# Replacements in a nanobody modelled against a clan AA aspartic protease

Target, a clan AA aspartic protease from Eubacteriales (possibly a single domain): MRIEHRDGLLFTSIKITYKGNSKIINDVVIDTGAATSIIAYDAVEDMGIHVEAGDRIMEYCSADGKKYNGFIKKLNEIKIGSQSINDIEIDFGTIDNSGQIKASIGLDILTKVGAVIDLKNFDFIVN

Starting nanobody, numbered sequentially along the chain: QVQLQESGGGLVQAGGSLRLSCAASGNIKSIYYMGWYRQAPGKEREFVAAISRSGYTTYADSVKGRFTISRDNAKNTVYLQMNSLKPEDTAVYYCASILYNYWGQGTQVTVSS

Structure prediction before any mutation:
């Protein structure tokens, strides 16, 4: 699948499914420097992904050194190219960058799908 | 950073009403997703209600239909209207910036039987 190189970042798209509702999220950064993946709350607010009683809250430190909270939801599916991961917990929170980034896919997902990033051809290969 | 200041707590008889306010100052993005939590003596802090930037609201089952969360974005203020109060609603109520790790100092609500 194709990587878009713009603004010094590598962008792709994912499809997520939550409680029977699916959405394609564009402007997803491939971030080999992140241990965990995060989806911007603003990108999925319309899917009914909100904080509810009993949700686990996780504190994390972003690249700017600030501490944030993310809440965790279990997605029915996250699809990246031809690969799908079912019943996966994903952090939902803030990506503080003027709204240009809707999600960051980190090593937790990249290693699980066996991602290959081809920077010569700007291809994202999952097997 | 962000300061959150609660007000409006107090003593009220069962069946009564109170309106809590939370004034926020600081980074505008930190107030995009706001909520109320409460903590009774000897219990863990529990979720009460949350409101998104766009006005979408969620409630704990124990308060649904009795409590209403709202916001005034021009004043950076979040409100919790608490109606039909019960003794089990007695707690310290905390305003929170849910997606940032900021909490108010809390305001005491006491509901007498």
């Amino acid at each position: 699948m194709r990587i878009e190189h713009r603004d010094g970042l590598l962008f792709t798209s994912i499809k997520i499914t939550y409680k029977g509702n699916s959405k394609i999220i564009n402007d997803v950064v491939i971030d080999t420097g992140a241990a965990t993946s995060i989806i911007a709350y603003d990108a999925v607010e319309d899917m009914g992904i909100h904080v509810e009683a009993g949700d686990r809250i996780m504190e994390y430190c972003s690249a700017d050194g600030k501490k944030y909270n993310g809440f965790i939801k279990k997605l029915n599916e996250i699809k990246i190219g031809s690969q799908s991961i079912n019943d996966i917990e994903i952090d939902f929170g803030t990506i503080d960058n003027s709204g240009q980034i809707k999600a960051s896919i980190g090593l937790d997902i990249l290693t699980k799908v066996g991602a290959v990033i081809d920077l010569k051809n700007f291809d994202f290969i999952v097997n | 950073q962000v300061q959150l200041q609660e007000s409006g707590g107090g003593l009220v008889q069962a069946g009564g009403s109170l309106r809590l306010s939370c004034a926020a100052s600081g980074n505008i993005k930190s107030i995009y997703y706001m909520g109320w939590y409460r903590q009774a003596p000897g219990k863990e802090r529990e979720f009460v209600a949350a409101i998104s930037r766009s006005g979408y609201t969620t409630y704990a089952d124990s308060v649904k239909g009795r409590f209403t969360i709202s916001r005034d974005n021009a004043k950076n203020t979040v409100y919790l209207q608490m109606n039909s109060l019960k003794p089990e609603d007695t707690a310290v109520y905390y305003c929170a910036s849910i997606l940032y790790n900021y909490w108010g100092q809390g305001t005491q609500v006491t509901v007498s039987s």

All structures and binding outcomes here are computed predictions, with no affinity measurements behind them.

## Y33M+I98N+Y100E+N101Y

Binder Y33 lay against target Y41, V51 and F71 and hydrogen-bonded to the V51 backbone, while I98 grazed V51 and N69. Y100 rested on target Y68 and T94, and N101 bonded to E59. The calculation strongly disfavored the variant and found no reliable pose. Removing two contacting aromatic rings may have been too costly.

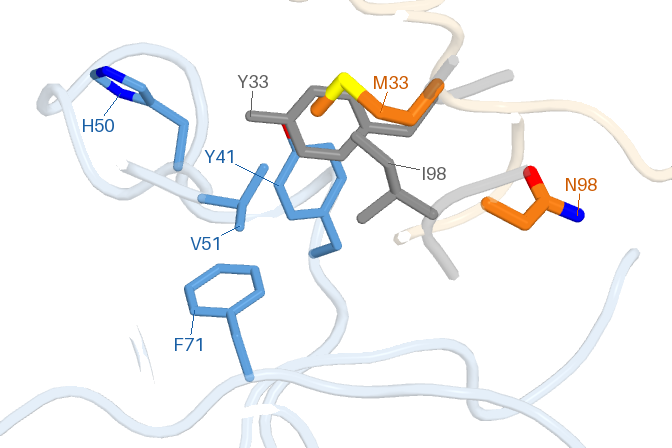
Y33M and I98N near target Y41, V51 and F71, with old side chains gray, new ones orange and target residues blue. In every panel, a dashed line is a polar contact in that particular model; only those that persist from model to model count as bonds in the text.

## K29S+S30E

In CDR1, K29 brushed target D96, N97 and S98, and S30 had no lasting partner. The pair was predicted to boost binding and became the current lead. S29 made no stable contact and Y33 left target F71, but E30 formed a salt bridge with target K66, the likeliest source of the gain.

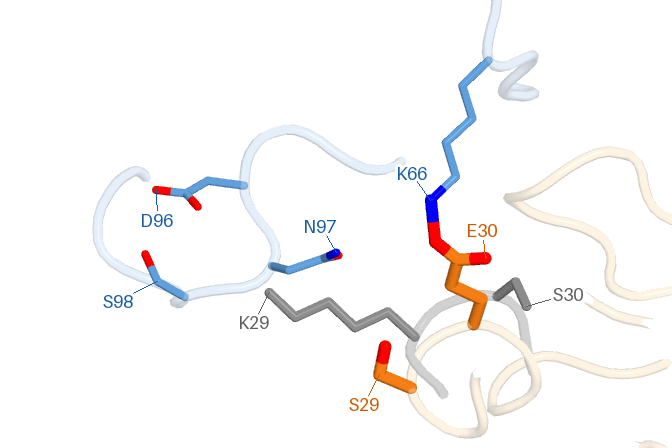
K29S and S30E with target K66, D96, N97 and S98.

## Y32W+S54T+Y56P+L99F

Binder Y32 leaned on target D42, S54 hydrogen-bonded to E45, and Y56 covered H50. L99 sat against target Y41 and F71, pairing backbones with N69. By the model, this variant was far less likely to bind, and its placement was uncertain. Larger rings may have crowded the interface, or proline may have distorted CDR2.

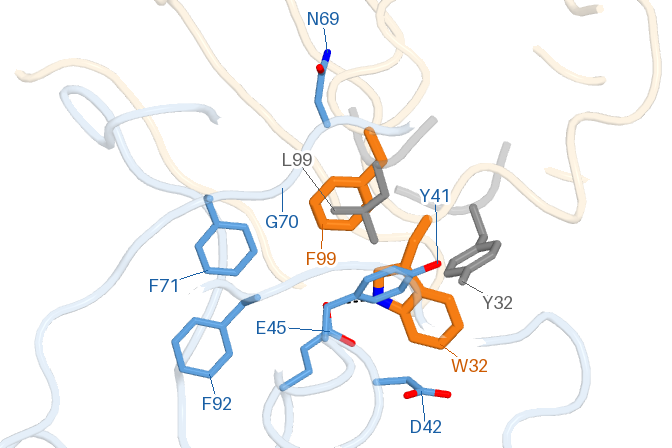
L99F and Y32W beside target Y41, D42, N69 and F71.

## T58V+N101T

Binder T58 hydrogen-bonded to the backbone of target V51. N101 bonded to target E59 and touched K67 and N69. Predicted binding diminished sharply, leaving no dependable pose. Valine resembles threonine in shape but has no hydroxyl, so a lost bond to V51 was a plausible cause.

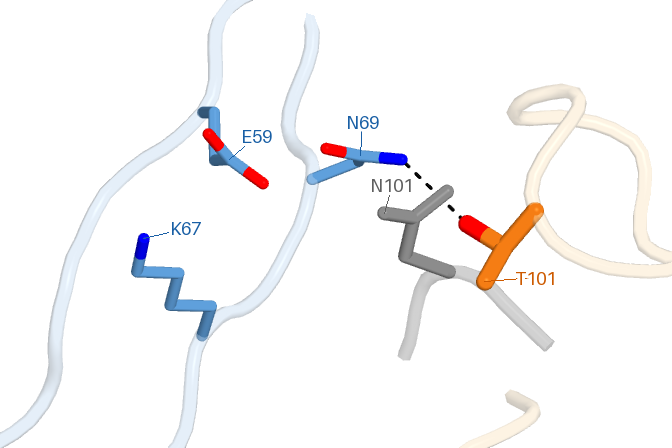
N101T with target E59, K67 and N69.

## Y33R+S54T

In the current lead, Y33 contacted target Y41 and V51, bonding to the latter's backbone, and S54 bonded to target E45. The calculation heavily disfavored the pair and could not settle on a complex. Flexible, charged arginine probably substituted poorly for a flat ring, although threonine's added methyl could also have interfered.

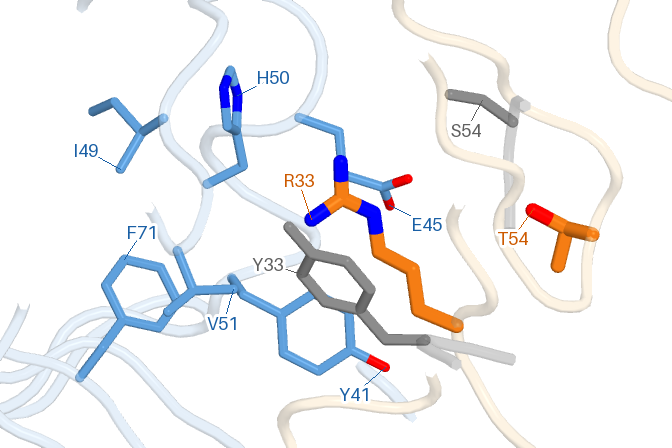
Y33R and S54T near target Y41, E45 and V51.

## Y32S+S54R+T58S+N101G

Binder Y32 met target D42, S54 bonded to E45, T58 bonded to the V51 backbone, and N101 reached E59, K67 and N69. The model judged the variant more likely to bind, making it the current lead.

R54 formed a salt bridge with target E45, on a helix, and bonded to the D42 backbone. S32 settled against target Y41, S58 kept the V51 bond and added E52 contact, and G101 only skimmed N69. Binder L99 gained target G93 and T94, while framework F47 lost V51. Charge pairing and a closer CDR3 fit may both have helped, but no replacement was tested alone.

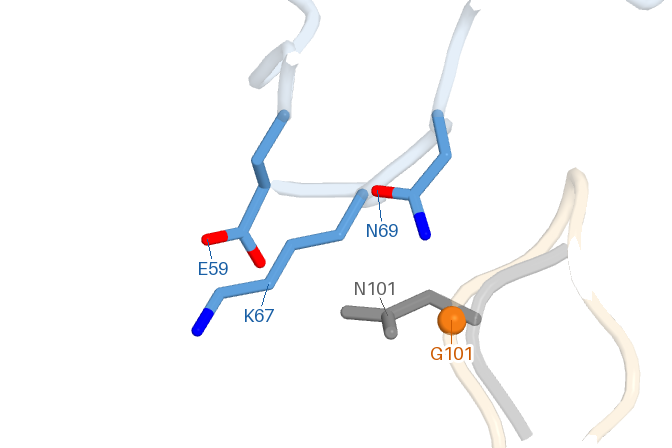
N101G beside target E59, K67 and N69.

## A50G+S58L+I98M+G101S

Binder A50 and S58 both engaged target V51, through packing and a hydrogen bond respectively. The I98 backbone bonded to target N69, which G101 grazed. This set was predicted to diminish binding greatly and gave no trustworthy pose. Losing both the methyl at 50 and the hydroxyl at 58 may have loosened the hold on V51.

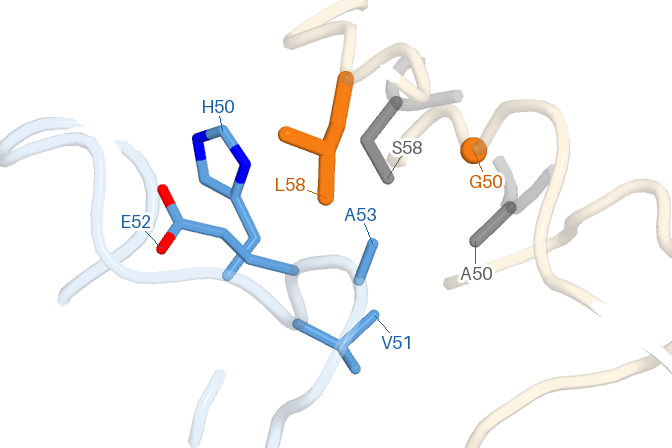
S58L and A50G along target H50, V51, E52 and A53.

## Y33M+R54K+Y56Q+L99H

Binder Y33 and Y56 shared target H50, with Y33 also engaging Y41 and V51. R54 paired with target E45, and L99 nestled among Y41, F71, G93 and T94. The variant was far less likely to bind, by the model, and lacked a credible pose. Lysine preserved the charge, so suspicion fell more on the lost tyrosines and the polar histidine.

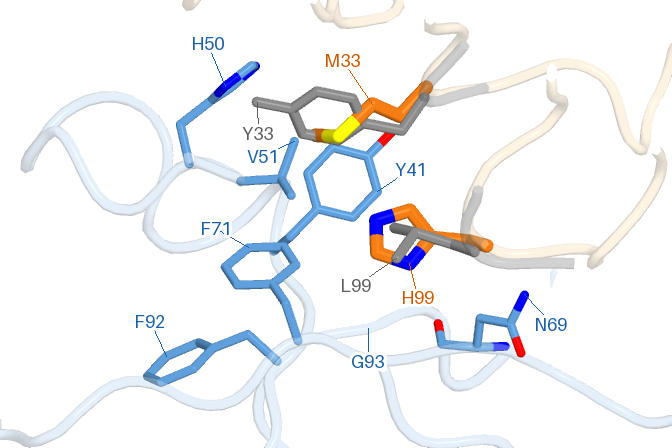
L99H and Y33M among target Y41, H50, V51 and F71.

## S52T+R53K+R54L+Y56Q

Within CDR2, S52 and R54 both held target E45, R53 brushed Y41, and Y56 lay on H50. The calculation strongly disfavored these replacements, and the binding mode was unresolved. Leucine could not form the salt bridge, and glutamine offered H50 no ring, either of which might have mattered.

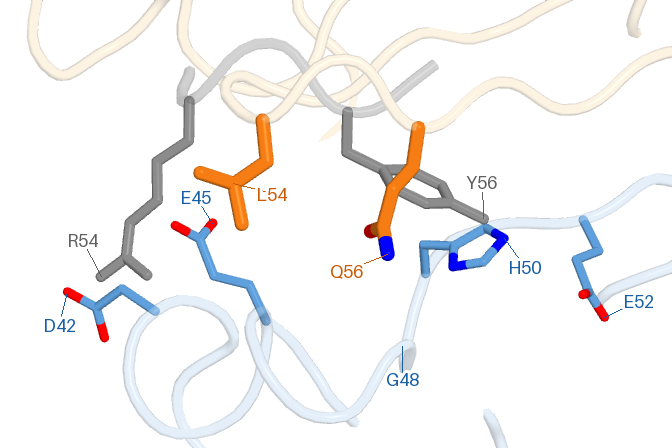
Y56Q and R54L near target D42, E45 and H50.

## L99Q+G101A

Binder L99 contacted target Y41, F71, G93 and T94, whereas G101 scarcely reached N69. Predicted binding fell steeply. Q99 retained target Y41, G93 and the backbone bond to N69, but lost F71 and T94. New contacts from A101 to target K67 and S32 to Y41 did not compensate, suggesting that the aromatic patch preferred a nonpolar partner.

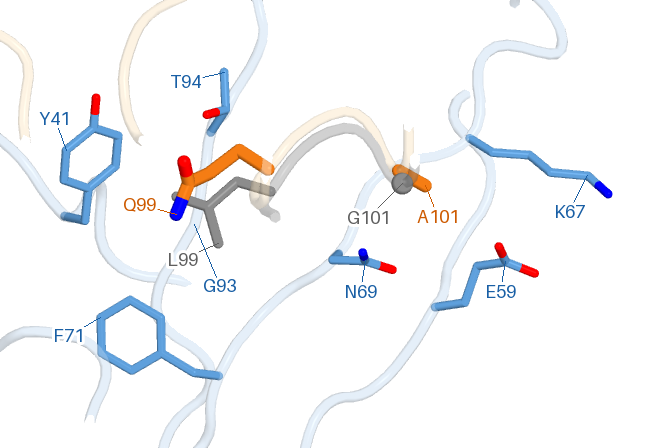
L99Q and G101A with target Y41, K67, N69 and F71.

## Y59F+Y100V

Binder Y59 grazed target A53, while Y100 rested on Y68 and hydrogen-bonded to T94. The model rated the pair much less likely to bind. F59 still grazed target A53, but V100 only brushed K67, Y68 and N69. Binder I98 gained target V51, and L99 lost G93 and T94. The tyrosine at 100 probably helped seat CDR3.

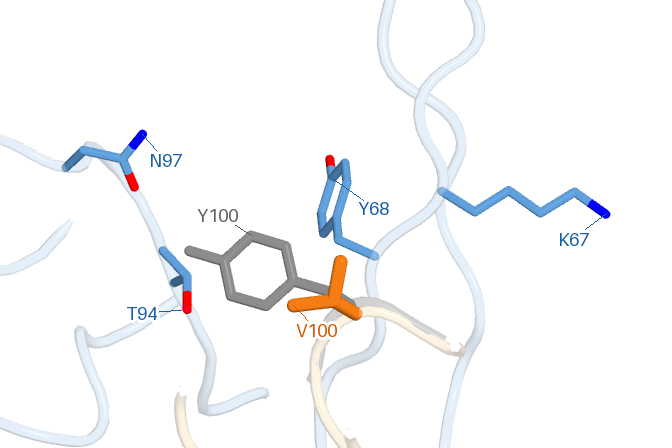
Y100V near target K67, Y68 and T94.

## A50I+G101L

Binder A50 sat against target V51, and G101 lightly touched N69. The calculation disfavored the variant. I50 kept V51, L101 spread across target E59, K67, Y68 and N69, and new hydrogen bonds reached Y41, H50 and E52. However, binder Y33 lost its bond to target V51, S52 its bond to E45, and F47 its contact with E52. The added bulk seemingly displaced more useful interactions.

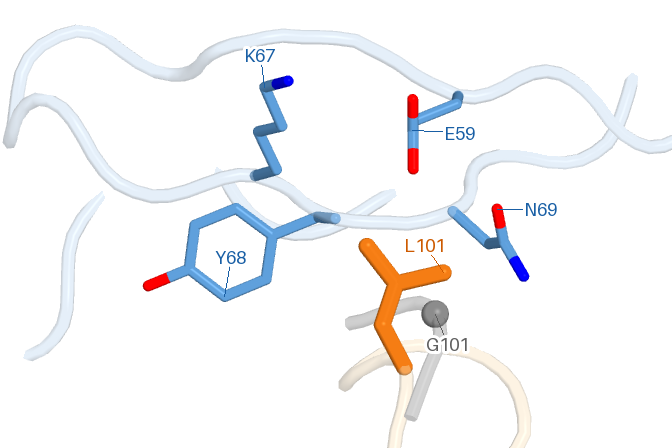
G101L with target E59, K67, Y68 and N69.

## Y33F+I98V

Binder Y33 packed against target Y41, H50 and V51 and bonded to the V51 backbone, while the I98 backbone bonded to N69. Though conservative, the replacements were predicted to diminish binding severely, and no convincing pose emerged. Loss of the tyrosine hydroxyl was a likely cause, with a contribution from V98 not excluded.

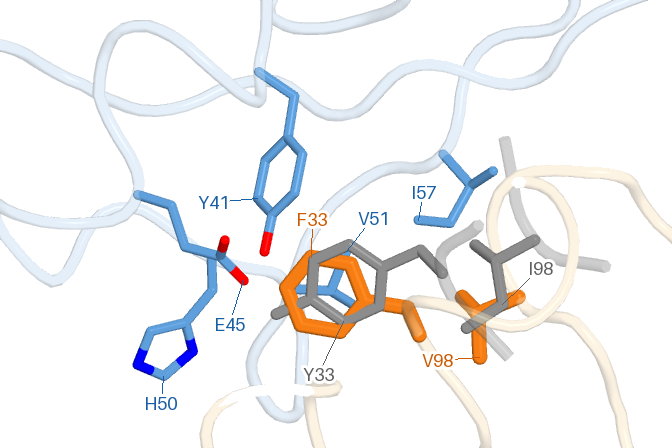
Y33F and I98V near target Y41, H50 and V51.

## S32I+S58R+Y100I+G101Q

Binder S32 touched target Y41, S58 engaged V51 and E52, Y100 met Y68 and T94, and G101 skimmed N69. This combination was heavily disfavored by the calculation, with no reliable placement. It enlarged three small residues and removed an aromatic one, so crowding and lost packing were both possible.

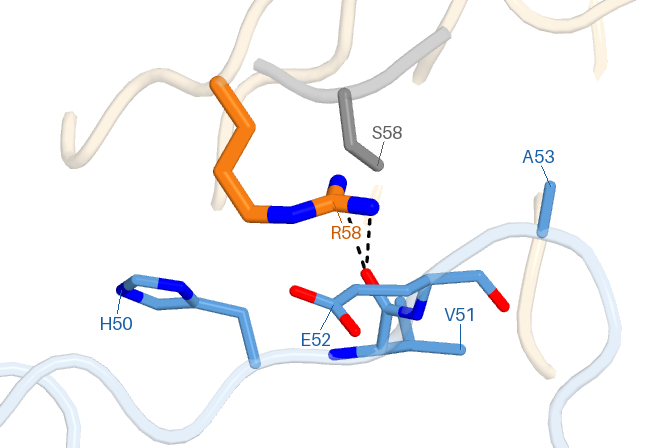
S58R beside target H50, V51, E52 and A53.

## Y59S+G101Y

Binder Y59 and G101 made only glancing contacts, with target A53 and N69 respectively. By the model, the variant was less likely to bind. S59 had no steady partner, and Y101 still only grazed N69. Binder L99 lost target T94, while Y33 gained F71, F47 gained V51 and Y56 gained D46. These mixed changes did not clearly explain the decline.

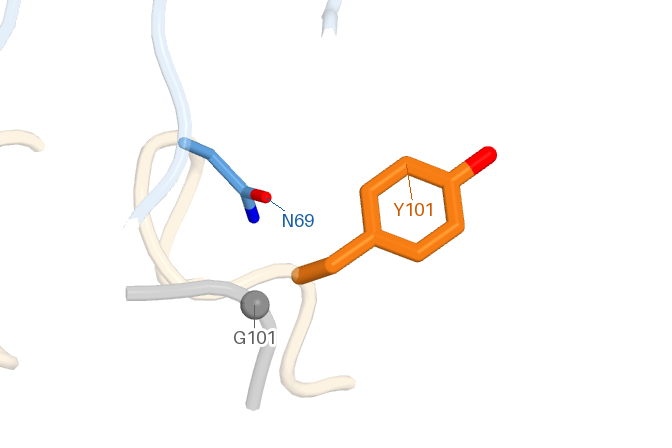
G101Y beside target N69.

## S32L+Y33F

Binder S32 and Y33 both contacted target Y41, and Y33 also engaged H50 and V51. The calculation strongly disfavored the pair. L32 lost stable contact, and F33 kept its packing without the V51 backbone bond. Binder R53 gained a salt bridge to target E45, but S52 released E45 and L99 left G93 and T94. The ring alone appeared insufficient, although L32 may have shared responsibility.

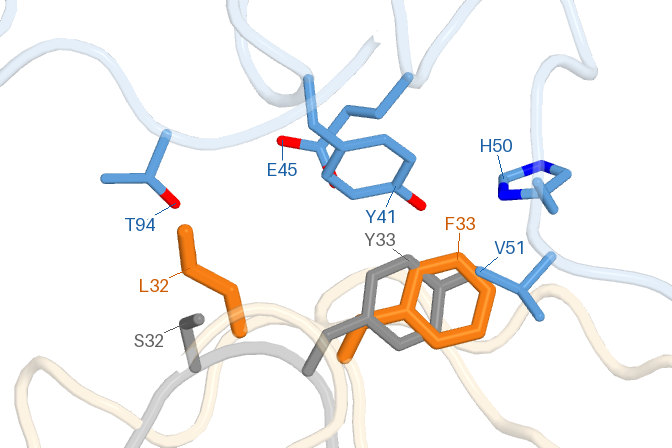
Y33F and S32L near target Y41, H50 and V51.

## S52D+Y59V

Binder S52 hydrogen-bonded to target E45, and Y59 brushed A53. A large drop in binding was predicted. D52 bonded to and lay against target Y41, but brought its negative charge close to E45. V59 had no lasting contact, F47 regained target V51, and L99 lost T94. Repulsion between the carboxylates was the most plausible explanation.

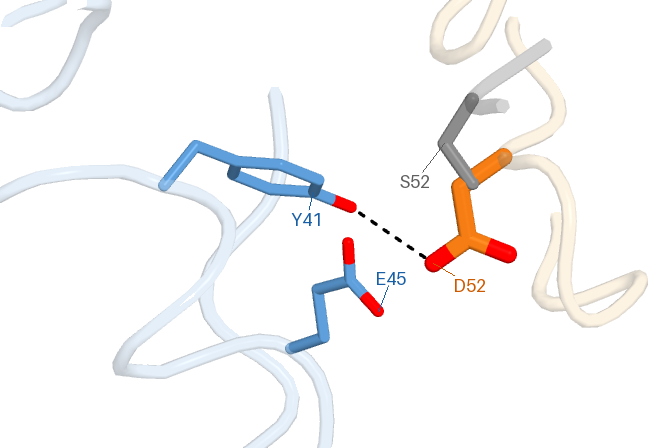
S52D with target Y41 and E45.

## S32D+R53L

Binder S32 rested against target Y41, which R53 only grazed. The calculation favored this variant, and it became the current lead. D32 kept the packing and added a hydrogen bond to Y41, while L53 remained peripheral. That bond may account for the gain, though the two replacements were not separated.

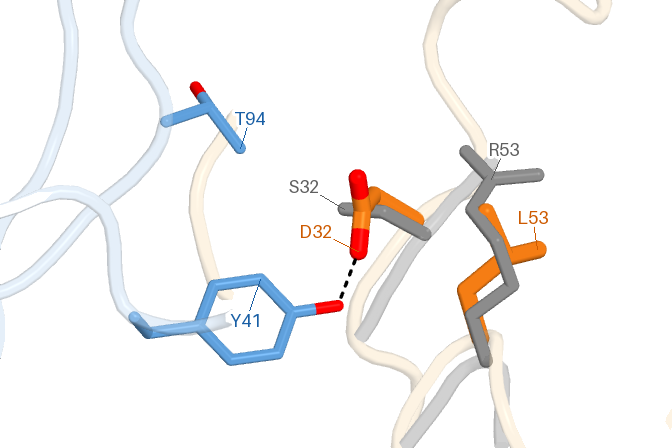
S32D and R53L with target Y41 and T94.

## The design carrying K29S+S30E+Y32D+R53L+S54R+T58S+N101G

This last lead was the best overall. It had a confidently modelled interface and was predicted to be far more likely to bind than the starting nanobody.

Final sequence: QVQLQESGGGLVQAGGSLRLSCAASGNISEIDYMGWYRQAPGKEREFVAAISLRGYTSYADSVKGRFTISRDNAKNTVYLQMNSLKPEDTAVYYCASILYGYWGQGTQVTVSS

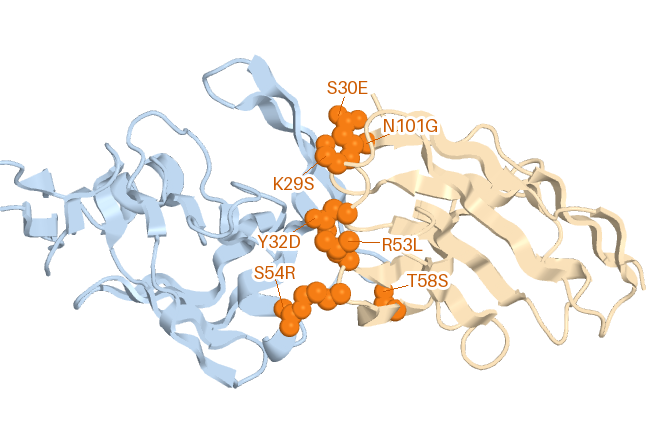
The whole final complex, with the target pale blue, the binder pale orange and side chains differing from the start as orange spheres.

## What the predictions favored against this target

The predictions favored tyrosine at binder position 33, with its ring against target Y41, H50 and V51 and a hydrogen bond to the V51 backbone. They also favored leucine at 99, against target Y41, F71, G93 and T94, with the backbone at 98 and 99 bonded to N69. Every variant altering Y33 or L99 was strongly disfavored, though always alongside other replacements.

Target E45 was best served by serine at binder position 52 and arginine at 54. The target loop from H50 to A53 suited binder F47, A50, Y56 and a small hydroxyl side chain at 58. Aspartate or serine at 32 suited target Y41. Binder Y100 and E30 were also retained, although their contacts with target Y68 and K66 were clearer in earlier leads.

The calculations argued against negative charge at 52, polar residues at 99, loss of the hydroxyl at 33 or 58, loss of tyrosine at 56 or 100, and large hydrophobic residues at 32. No variant that replaced glycine at 101 was favored, even when the new side chain made more contacts.